The target is an archaeal iron transporter.

Target sequence: MAKCTKCGEEVPAGADLPPQAASYPACPKCWAGWKEYQVIVMNEMRLDMSMPEHRKLLKKHEKVFLGVLKPDGGVSDYTDEDNRKPDEQA

Starting minibinder sequence: SEEFDLDDNRDMRRLYRILKRLYRENGGDKERVIREARRLRDRSSFKGYSREFVEGWFYYLLDDIAEQ

The predicted pose of the binder on its target:
Amino acid sequence: MAKCTKCGEEVPAGADLPPQAASYPACPKCWAGWKEYQVIVMNEMRLDMSMPEHRKLLKKHEKVFLGVLKPDGGVSDYTDEDNRKPDEQA
Amino acid sequence: SEEFDLDDNRDMRRLYRILKRLYRENGGDKERVIREARRLRDRSSFKGYSREFVEGWFYYLLDDIAEQ
Repeated sequence: MAKCTKCGEEVPAGADLPPQAASYPACPKCWAGWKEYQVIVMNEMRLDMSMPEHRKLLKKHEKVFLGVLKPDGGVSDYTDEDNRKPDEQA
Repeated sequence: SEEFDLDDNRDMRRLYRILKRLYRENGGDKERVIREARRLRDRSSFKGYSREFVEGWFYYLLDDIAEQ
């Protein structure tokens, strides 16, 4: 039984999950939390889904939120420069 | 004929499976997949979202598929 990458709860078989769950086992509650947060990220960062770098940035936020990537502790990507790779600094 | 709600996980899983199949059938060529996905979009309903927004989601899901 897979465990949620964010909260550690077991992910039930047949749970109603978004398609990205094929890549990372997060539970329905954590995916729902990301769905809400995703809207905030897209609006606050003015993400244009037609732009590959913006899609990469959104994917990294998704991975960080769901505990797949560690939050950035360094300074090389986002901090004061720009939005190009905030999540890779984990 | 087809109806997709981008807010419904079941519809999005169905869309993902279609895109994954197209990705494999087109040898990993994202632009060929996008051309096919546009035809799907044109004959389908995506509730409350613009055609441009829907296409952005095609790219987003394809990027995920390509990383696997």

All structures, and the direction of every change in binding, are computed predictions that no measurement has confirmed.

The first design makes the mutation Tyr16→Trp in the binder's first helix and comes out about level with the starting sequence in the prediction. Either ring rests against target Pro19, so the larger one finds no new partner. A backbone hydrogen bond to target Lys35 passes from binder Asp7 to Leu6. The starting sequence remains the baseline, the design on which further mutations are made.

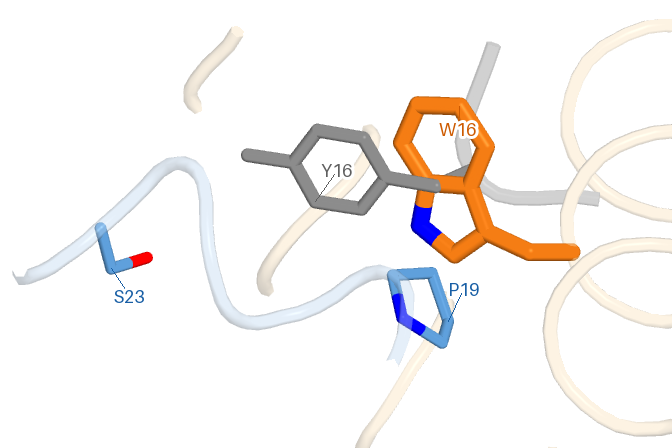
Tyr16→Trp beside target Pro19 and Ser23, with the old side chain in gray, the new one in orange and target residues in blue. These views use one predicted model apiece and draw its polar contacts as dashes; only those that persist from model to model count as bonds in the text.

Combining Asp7→Asn, Tyr16→Trp and Trp57→Gln is predicted to improve binding. Trp16 now reaches target Gln20 as well as Pro19, and loop residue 7 again cedes its backbone bond with target Lys35 to binder Leu6. In helix 3, Trp57 lay against target Gln38, whereas the smaller Gln57 only grazes Gln38 and Met42. Since Trp16 alone makes little difference, the gain probably needs at least one of the other mutations. All three enter the baseline.

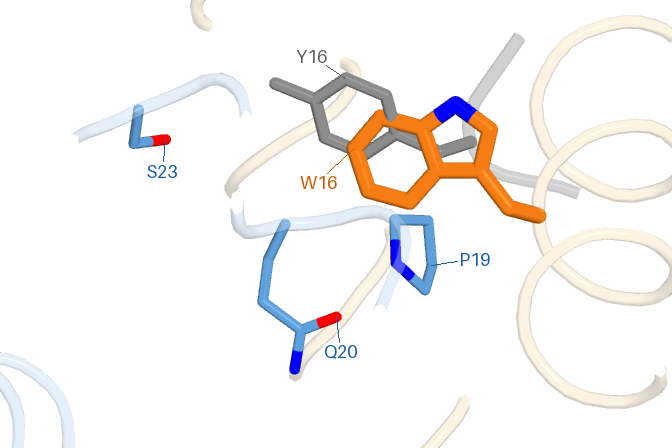
Tyr16→Trp with target Pro19, Gln20 and Ser23.

Asp8→Ser, in the loop before helix 1, comes out ahead in the prediction and is carried forward. Neither side chain keeps a contact with the target. Farther away, binder Tyr60 leaves target Gln20 and Trp34 for Met49 and Lys59, but the contacts offer no direct explanation for the gain.

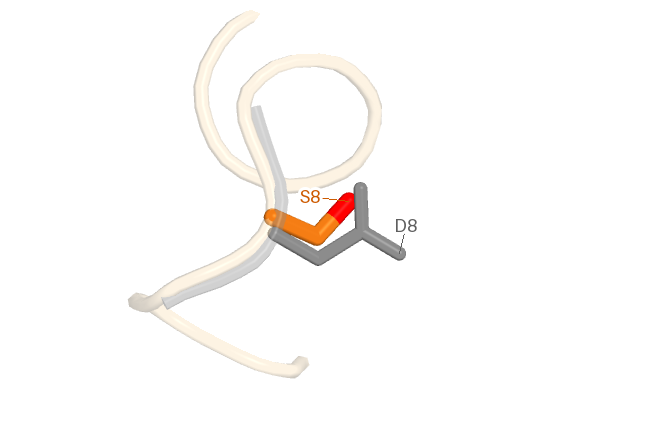
Asp8→Ser, with no target residue near enough to draw.

A design with Phe53→Ile, Tyr59→Leu and Asp64→Gln, all in helix 3, is predicted to weaken binding greatly. Ile53 loses the phenylalanine's packing against target Val39 and Met42, and Leu59 keeps target Arg55 but no longer reaches Met49 or Ser50. Neutral Gln64 gives up the salt bridge to target Lys59, which pairs with binder Glu67 instead. Reduced aromatic coverage and the lost charge may both matter. The baseline stays.

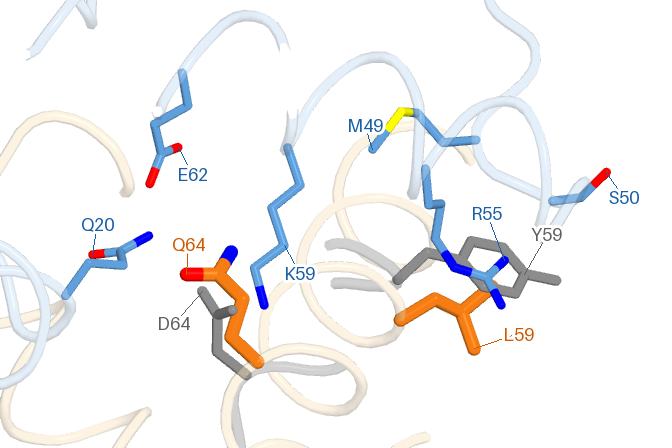
Tyr59→Leu and Asp64→Gln among target Gln20, Met49, Ser50, Arg55, Lys59 and Glu62.

Ser1→Gly, at the binder's N-terminus, is far inferior by the score and is dropped. Neither residue has a lasting contact with the target. Binder Tyr60 loses its hydrogen bond to the backbone of target Lys59, but that distant change hardly explains so large an effect.

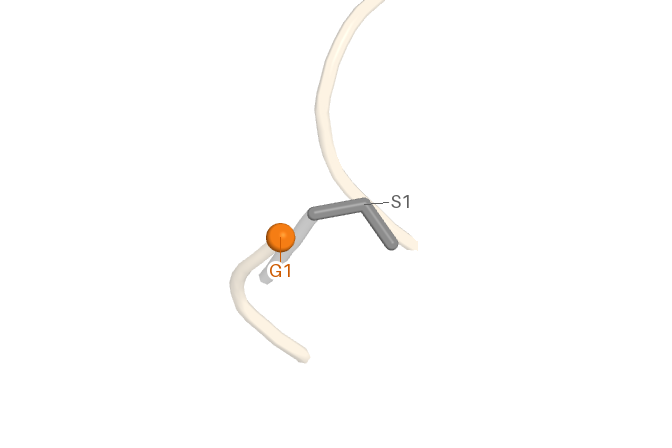
Ser1→Gly, with no target residue within drawing range.

Together, Met12→Phe, Arg13→Lys, Tyr59→His and Asp64→Ser are predicted to destabilize the complex severely. In helix 1, Phe12 meets target Pro18 in place of Pro19, and Lys13 keeps the arginine's polar bonds to target Asp16 and Leu17 but also leaves Pro19. In helix 3, His59 loses target Arg55, while Ser64 offers target Lys59 a hydrogen bond in place of a salt bridge. Thinner packing around target Pro19 is one plausible cost among several, and none of these mutations is kept.

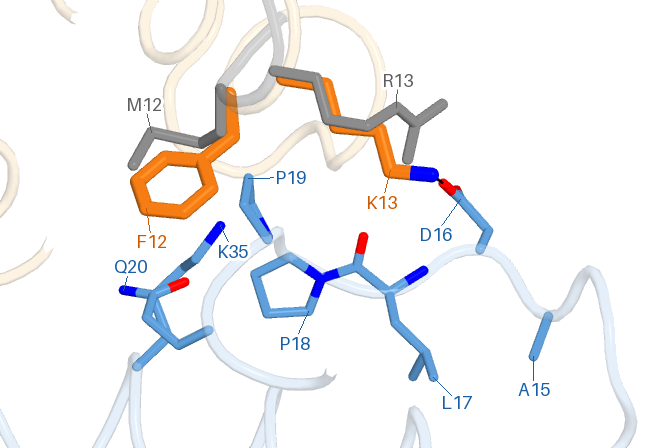
Arg13→Lys and Met12→Phe beside the target stretch from Ala15 to Gln20, and Lys35.

With Glu25→Arg in helix 1, the design comes out behind in the prediction, leaving the baseline unchanged. Position 25 does not engage the target with either charge. Binder Tyr60 swings back from target Met49 and Lys59 toward Gln20 and Trp34, though nothing in the contacts links this to the charge reversal.

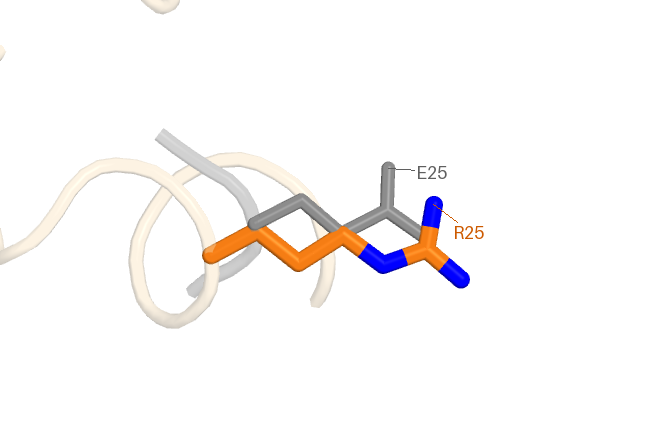
Glu25→Arg, with no target residue close enough to show.

The set Leu6→Asp, Asn7→Trp, Asn9→Ile and Gln57→Trp is predicted to impair binding sharply and is set aside. This variant cannot be placed reliably on the target, so its contacts are unknown. In the baseline, Leu6 bonds through its backbone to target Lys35, while Asn7 and Gln57 touch the target only lightly. Asn9, early in helix 1, nestles against target Asp16, Leu17 and Pro18 and hydrogen-bonds to the Asp16 backbone. An isoleucine side chain cannot make that bond, which may contribute.

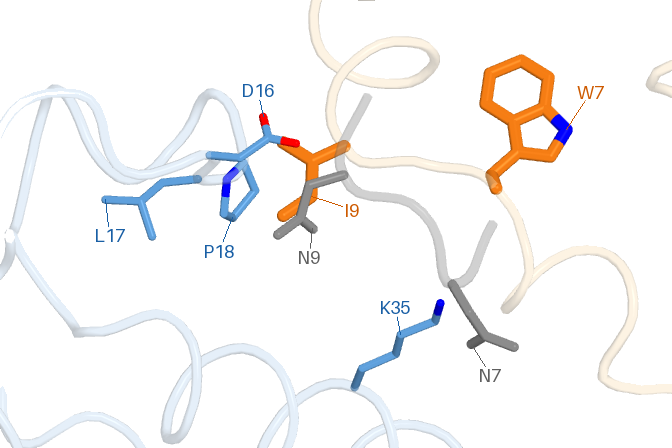
Asn9→Ile and Asn7→Trp laid onto the baseline's pose, near target Asp16, Leu17, Pro18 and Lys35.

Arg13→Ser, Tyr59→Phe and Asp63→Ser leave the next design far behind in the prediction. Short Ser13 loses the salt bridge to target Asp16 and the hydrogen bond to the Leu17 backbone, and only brushes Pro19. Phe59 still covers target Met49 and Ser50 but not Arg55, which also loses its salt bridge with binder position 63. Removing charge pairs on both helices is a likely cause, and the baseline stands.

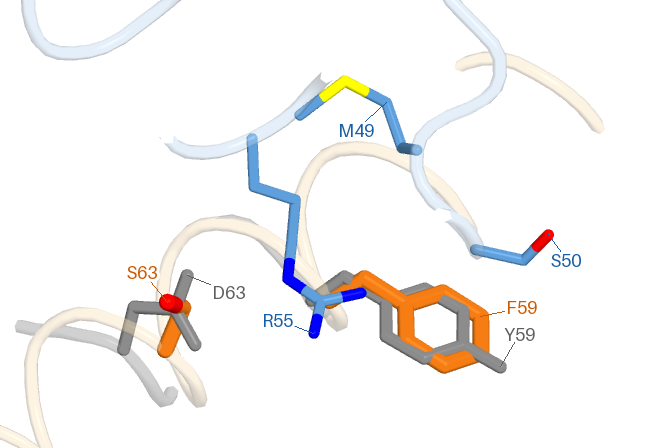
Tyr59→Phe and Asp63→Ser with target Met49, Ser50 and Arg55.

A design carrying Tyr49→Trp, Phe53→Val, Gln57→Ser and Tyr60→Asp is markedly inferior by the score. Loop position 49 and helix position 57 lose their faint contacts, and Val53 falls short of target Val39 and Met42. Tyr60 lay against target Met49, Leu58 and Lys59 and hydrogen-bonded to Glu62, whereas Asp60 bonds to target Gln20 and forms a salt bridge with Lys59. These polar links apparently cannot make up for the lost packing, and the mutations are discarded.

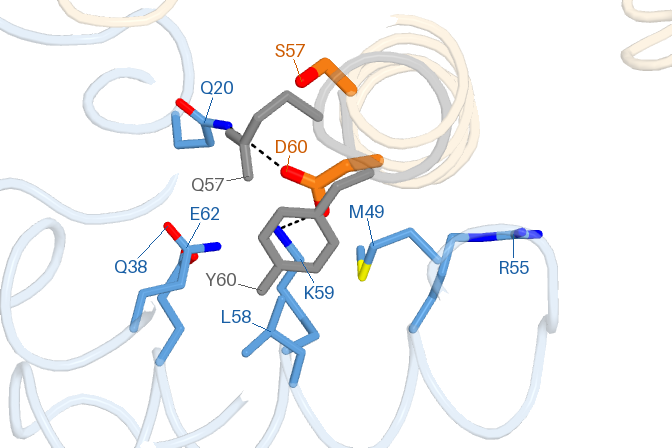
Tyr60→Asp and Gln57→Ser among target Gln20, Gln38, Met49, Arg55, Leu58, Lys59 and Glu62.

Introducing Asn9→Trp, Arg13→Leu, Asp63→Asn and Asp64→Pro is predicted to destabilize the complex greatly, and no dependable bound arrangement emerges. The replaced residues supplied hydrogen bonds to the target backbone at Asp16 and Leu17, and salt bridges to target Asp16, Arg55 and Lys59. None of the replacements is charged, and proline may also distort the end of helix 3. The baseline is retained.

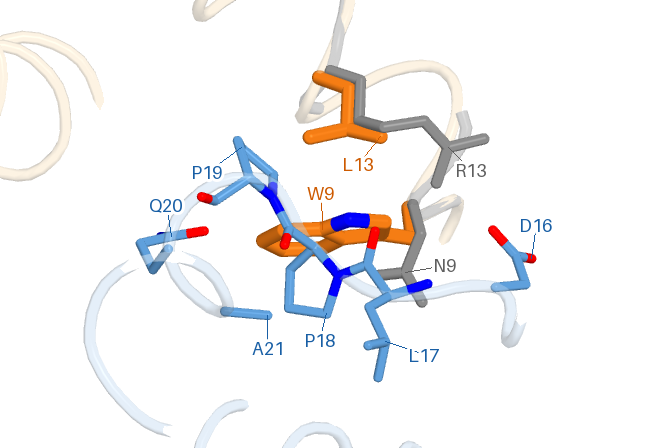
Asn9→Trp and Arg13→Leu superimposed on the baseline's pose, beside target residues Asp16 through Ala21.

Arg13→Ile with Tyr59→Asn and Asp64→Gln comes out far behind in the prediction and is not adopted. Its position on the target is too uncertain for new contacts to be read. The baseline's salt bridges to target Asp16 and Lys59 depend on the charges removed here, and asparagine is probably too small to span target Met49, Ser50 and Arg55 as the tyrosine does.

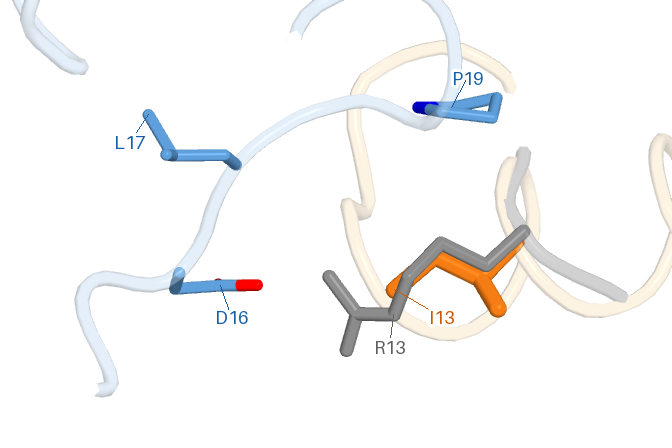
Arg13→Ile laid onto the baseline's pose, with target Asp16, Leu17 and Pro19.

The mutations Lys20→Glu in helix 1 and Lys30→Tyr and Ile34→Met in helix 2 are predicted to strengthen binding, and all join the baseline. Positions 20 and 34 stay off the interface. Lys30 sat near the likewise positive target Arg55, so neutral Tyr30, which just skims it, may relieve repulsion, although its effect is not isolated. Binder Gln57 gains a hydrogen bond to target Gln38, and binder Trp16 packs against target Gln20. Binder Tyr60 shifts from target Met49 and Leu58 toward Gln20. A similar shift accompanied the loss with Glu25→Arg, so that movement alone is a poor guide.

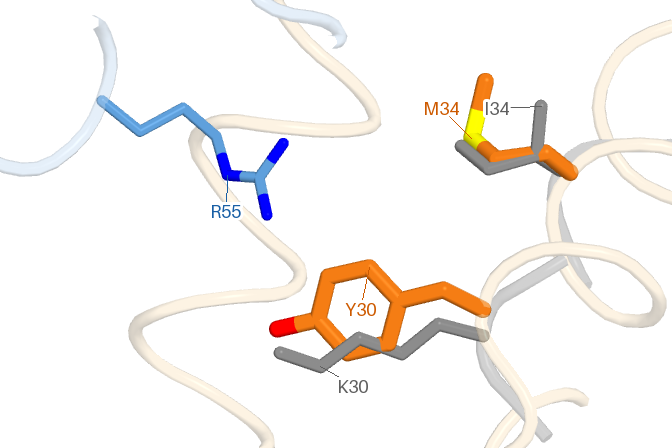
Lys30→Tyr and Ile34→Met with target Arg55.

On its own, Arg13→Met is predicted to impair binding, so the arginine stays. Methionine preserves the packing against target Pro19 but forms neither the salt bridge to Asp16 nor the hydrogen bond to the Leu17 backbone. Binder Trp16 also slips off target Gln20. This single mutation suggests that the target loop favors arginine's charged, hydrogen-bonding tip as well as its long stem.

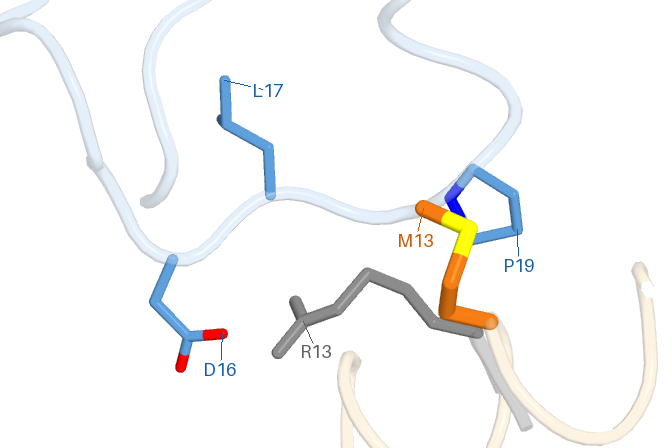
Arg13→Met beside target Asp16, Leu17 and Pro19.

Making Leu6→Ile, Trp16→Ile, Phe53→Leu and Tyr59→Leu at once gives a design that is far inferior by the score. Position 6 loses its backbone bond to target Lys35. Each former aromatic site keeps only part of its footprint on the target: Ile16 holds Pro19 without Gln20, Leu53 holds Met42 without Val39, and Leu59 holds Arg55 without Met49 or Ser50. Hydrophobicity alone seems a poor substitute for the breadth of a ring, and the baseline is unchanged.

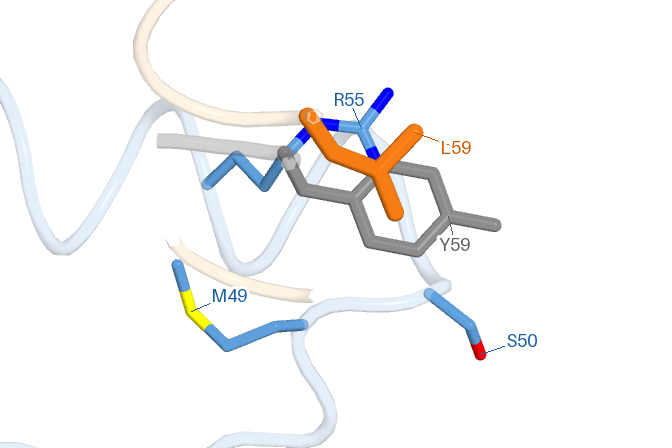
Tyr59→Leu with target Met49, Ser50 and Arg55.

Met12→Tyr, Tyr59→Asp, Tyr60→Leu and Asp64→Ser are together predicted to weaken binding drastically and are not kept. No trustworthy placement results, so only the former contacts can be described. Binder Tyr60 hydrogen-bonded to target Gln20, Trp34 and Glu62, which a leucine side chain cannot do. The design also removes the neighboring ring and the charge paired with target Lys59, and alters a partner of target Pro19, so the loss may have several sources.

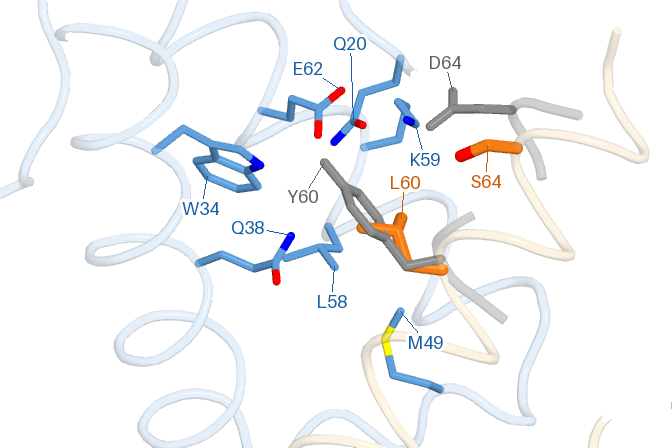
Tyr60→Leu and Asp64→Ser overlaid on the baseline's pose, among target Gln20, Trp34, Gln38, Met49, Leu58, Lys59 and Glu62.

A design with Glu2→Met, Glu3→Ser, Tyr23→Phe and Tyr49→Phe is predicted to stabilize the complex and becomes the baseline. Position 23 lies in helix 1 and the others in loops, and none holds a contact with the target before or after. The mutations remove negative charge near the N-terminus and the hydroxyls of both tyrosines, but the contacts do not reveal why this helps.

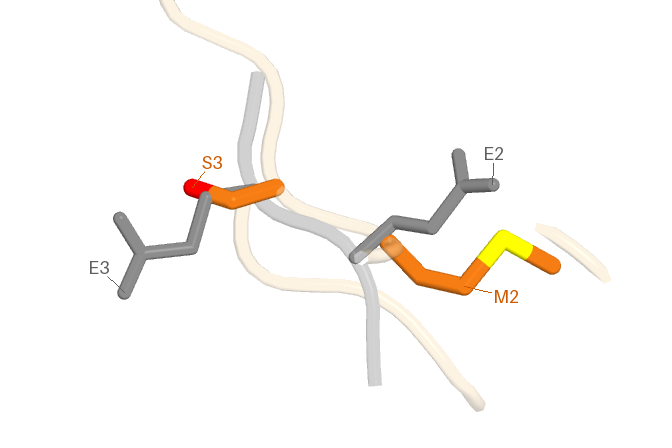
Glu2→Met and Glu3→Ser, with no target residue near enough to appear.

That design is the best overall, far superior to the start by the score, and its interface is predicted with confidence. It carries Glu2→Met, Glu3→Ser, Asp7→Asn, Asp8→Ser, Tyr16→Trp, Lys20→Glu, Tyr23→Phe, Lys30→Tyr, Ile34→Met, Tyr49→Phe and Trp57→Gln.

Final sequence: SMSFDLNSNRDMRRLWRILERLFRENGGDYERVMREARRLRDRSSFKGFSREFVEGQFYYLLDDIAEQ

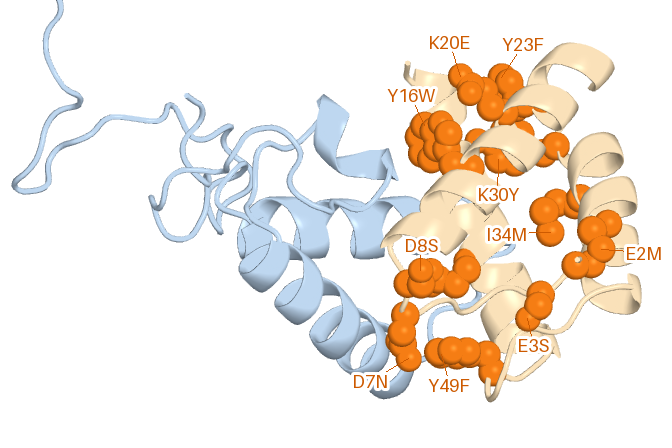
The whole final complex, with the target in pale blue, the binder in pale orange and side chains that differ from the start as orange spheres.

The predictions favor a binder whose first helix follows the target from Asp16 to Gln20. That means a small hydrogen-bonding residue such as Asn9, an arginine at 13 to pair with target Asp16 and bond to the Leu17 backbone, and Met12 and Trp16 to cover target Pro19. Of these, Arg13 has the clearest support, because replacing it alone is unfavorable. Just before this helix, the backbone of binder Leu6 holds target Lys35.

On helix 3, the predictions favor aromatic rings followed by acids, although the evidence comes from combined mutations. Binder Phe53 covers target Val39 and Met42, binder Tyr59 spans target Met49, Ser50 and Arg55, and binder Tyr60 bonds to target Gln20, Trp34 and Glu62. Binder Asp63 and Asp64 pair with target Arg55 and Lys59, respectively, while a glutamine at 57 can bond to target Gln38.

The changes to avoid, by these predictions, are shrinking the rings at binder positions 53, 59 and 60, neutralizing the charges at 13, 63 and 64, and possibly placing a positive residue beside target Arg55. Every predicted gain leaves those positions intact and comes with changes mostly at the edge of the interface or beyond it, though distant mutations can also be costly.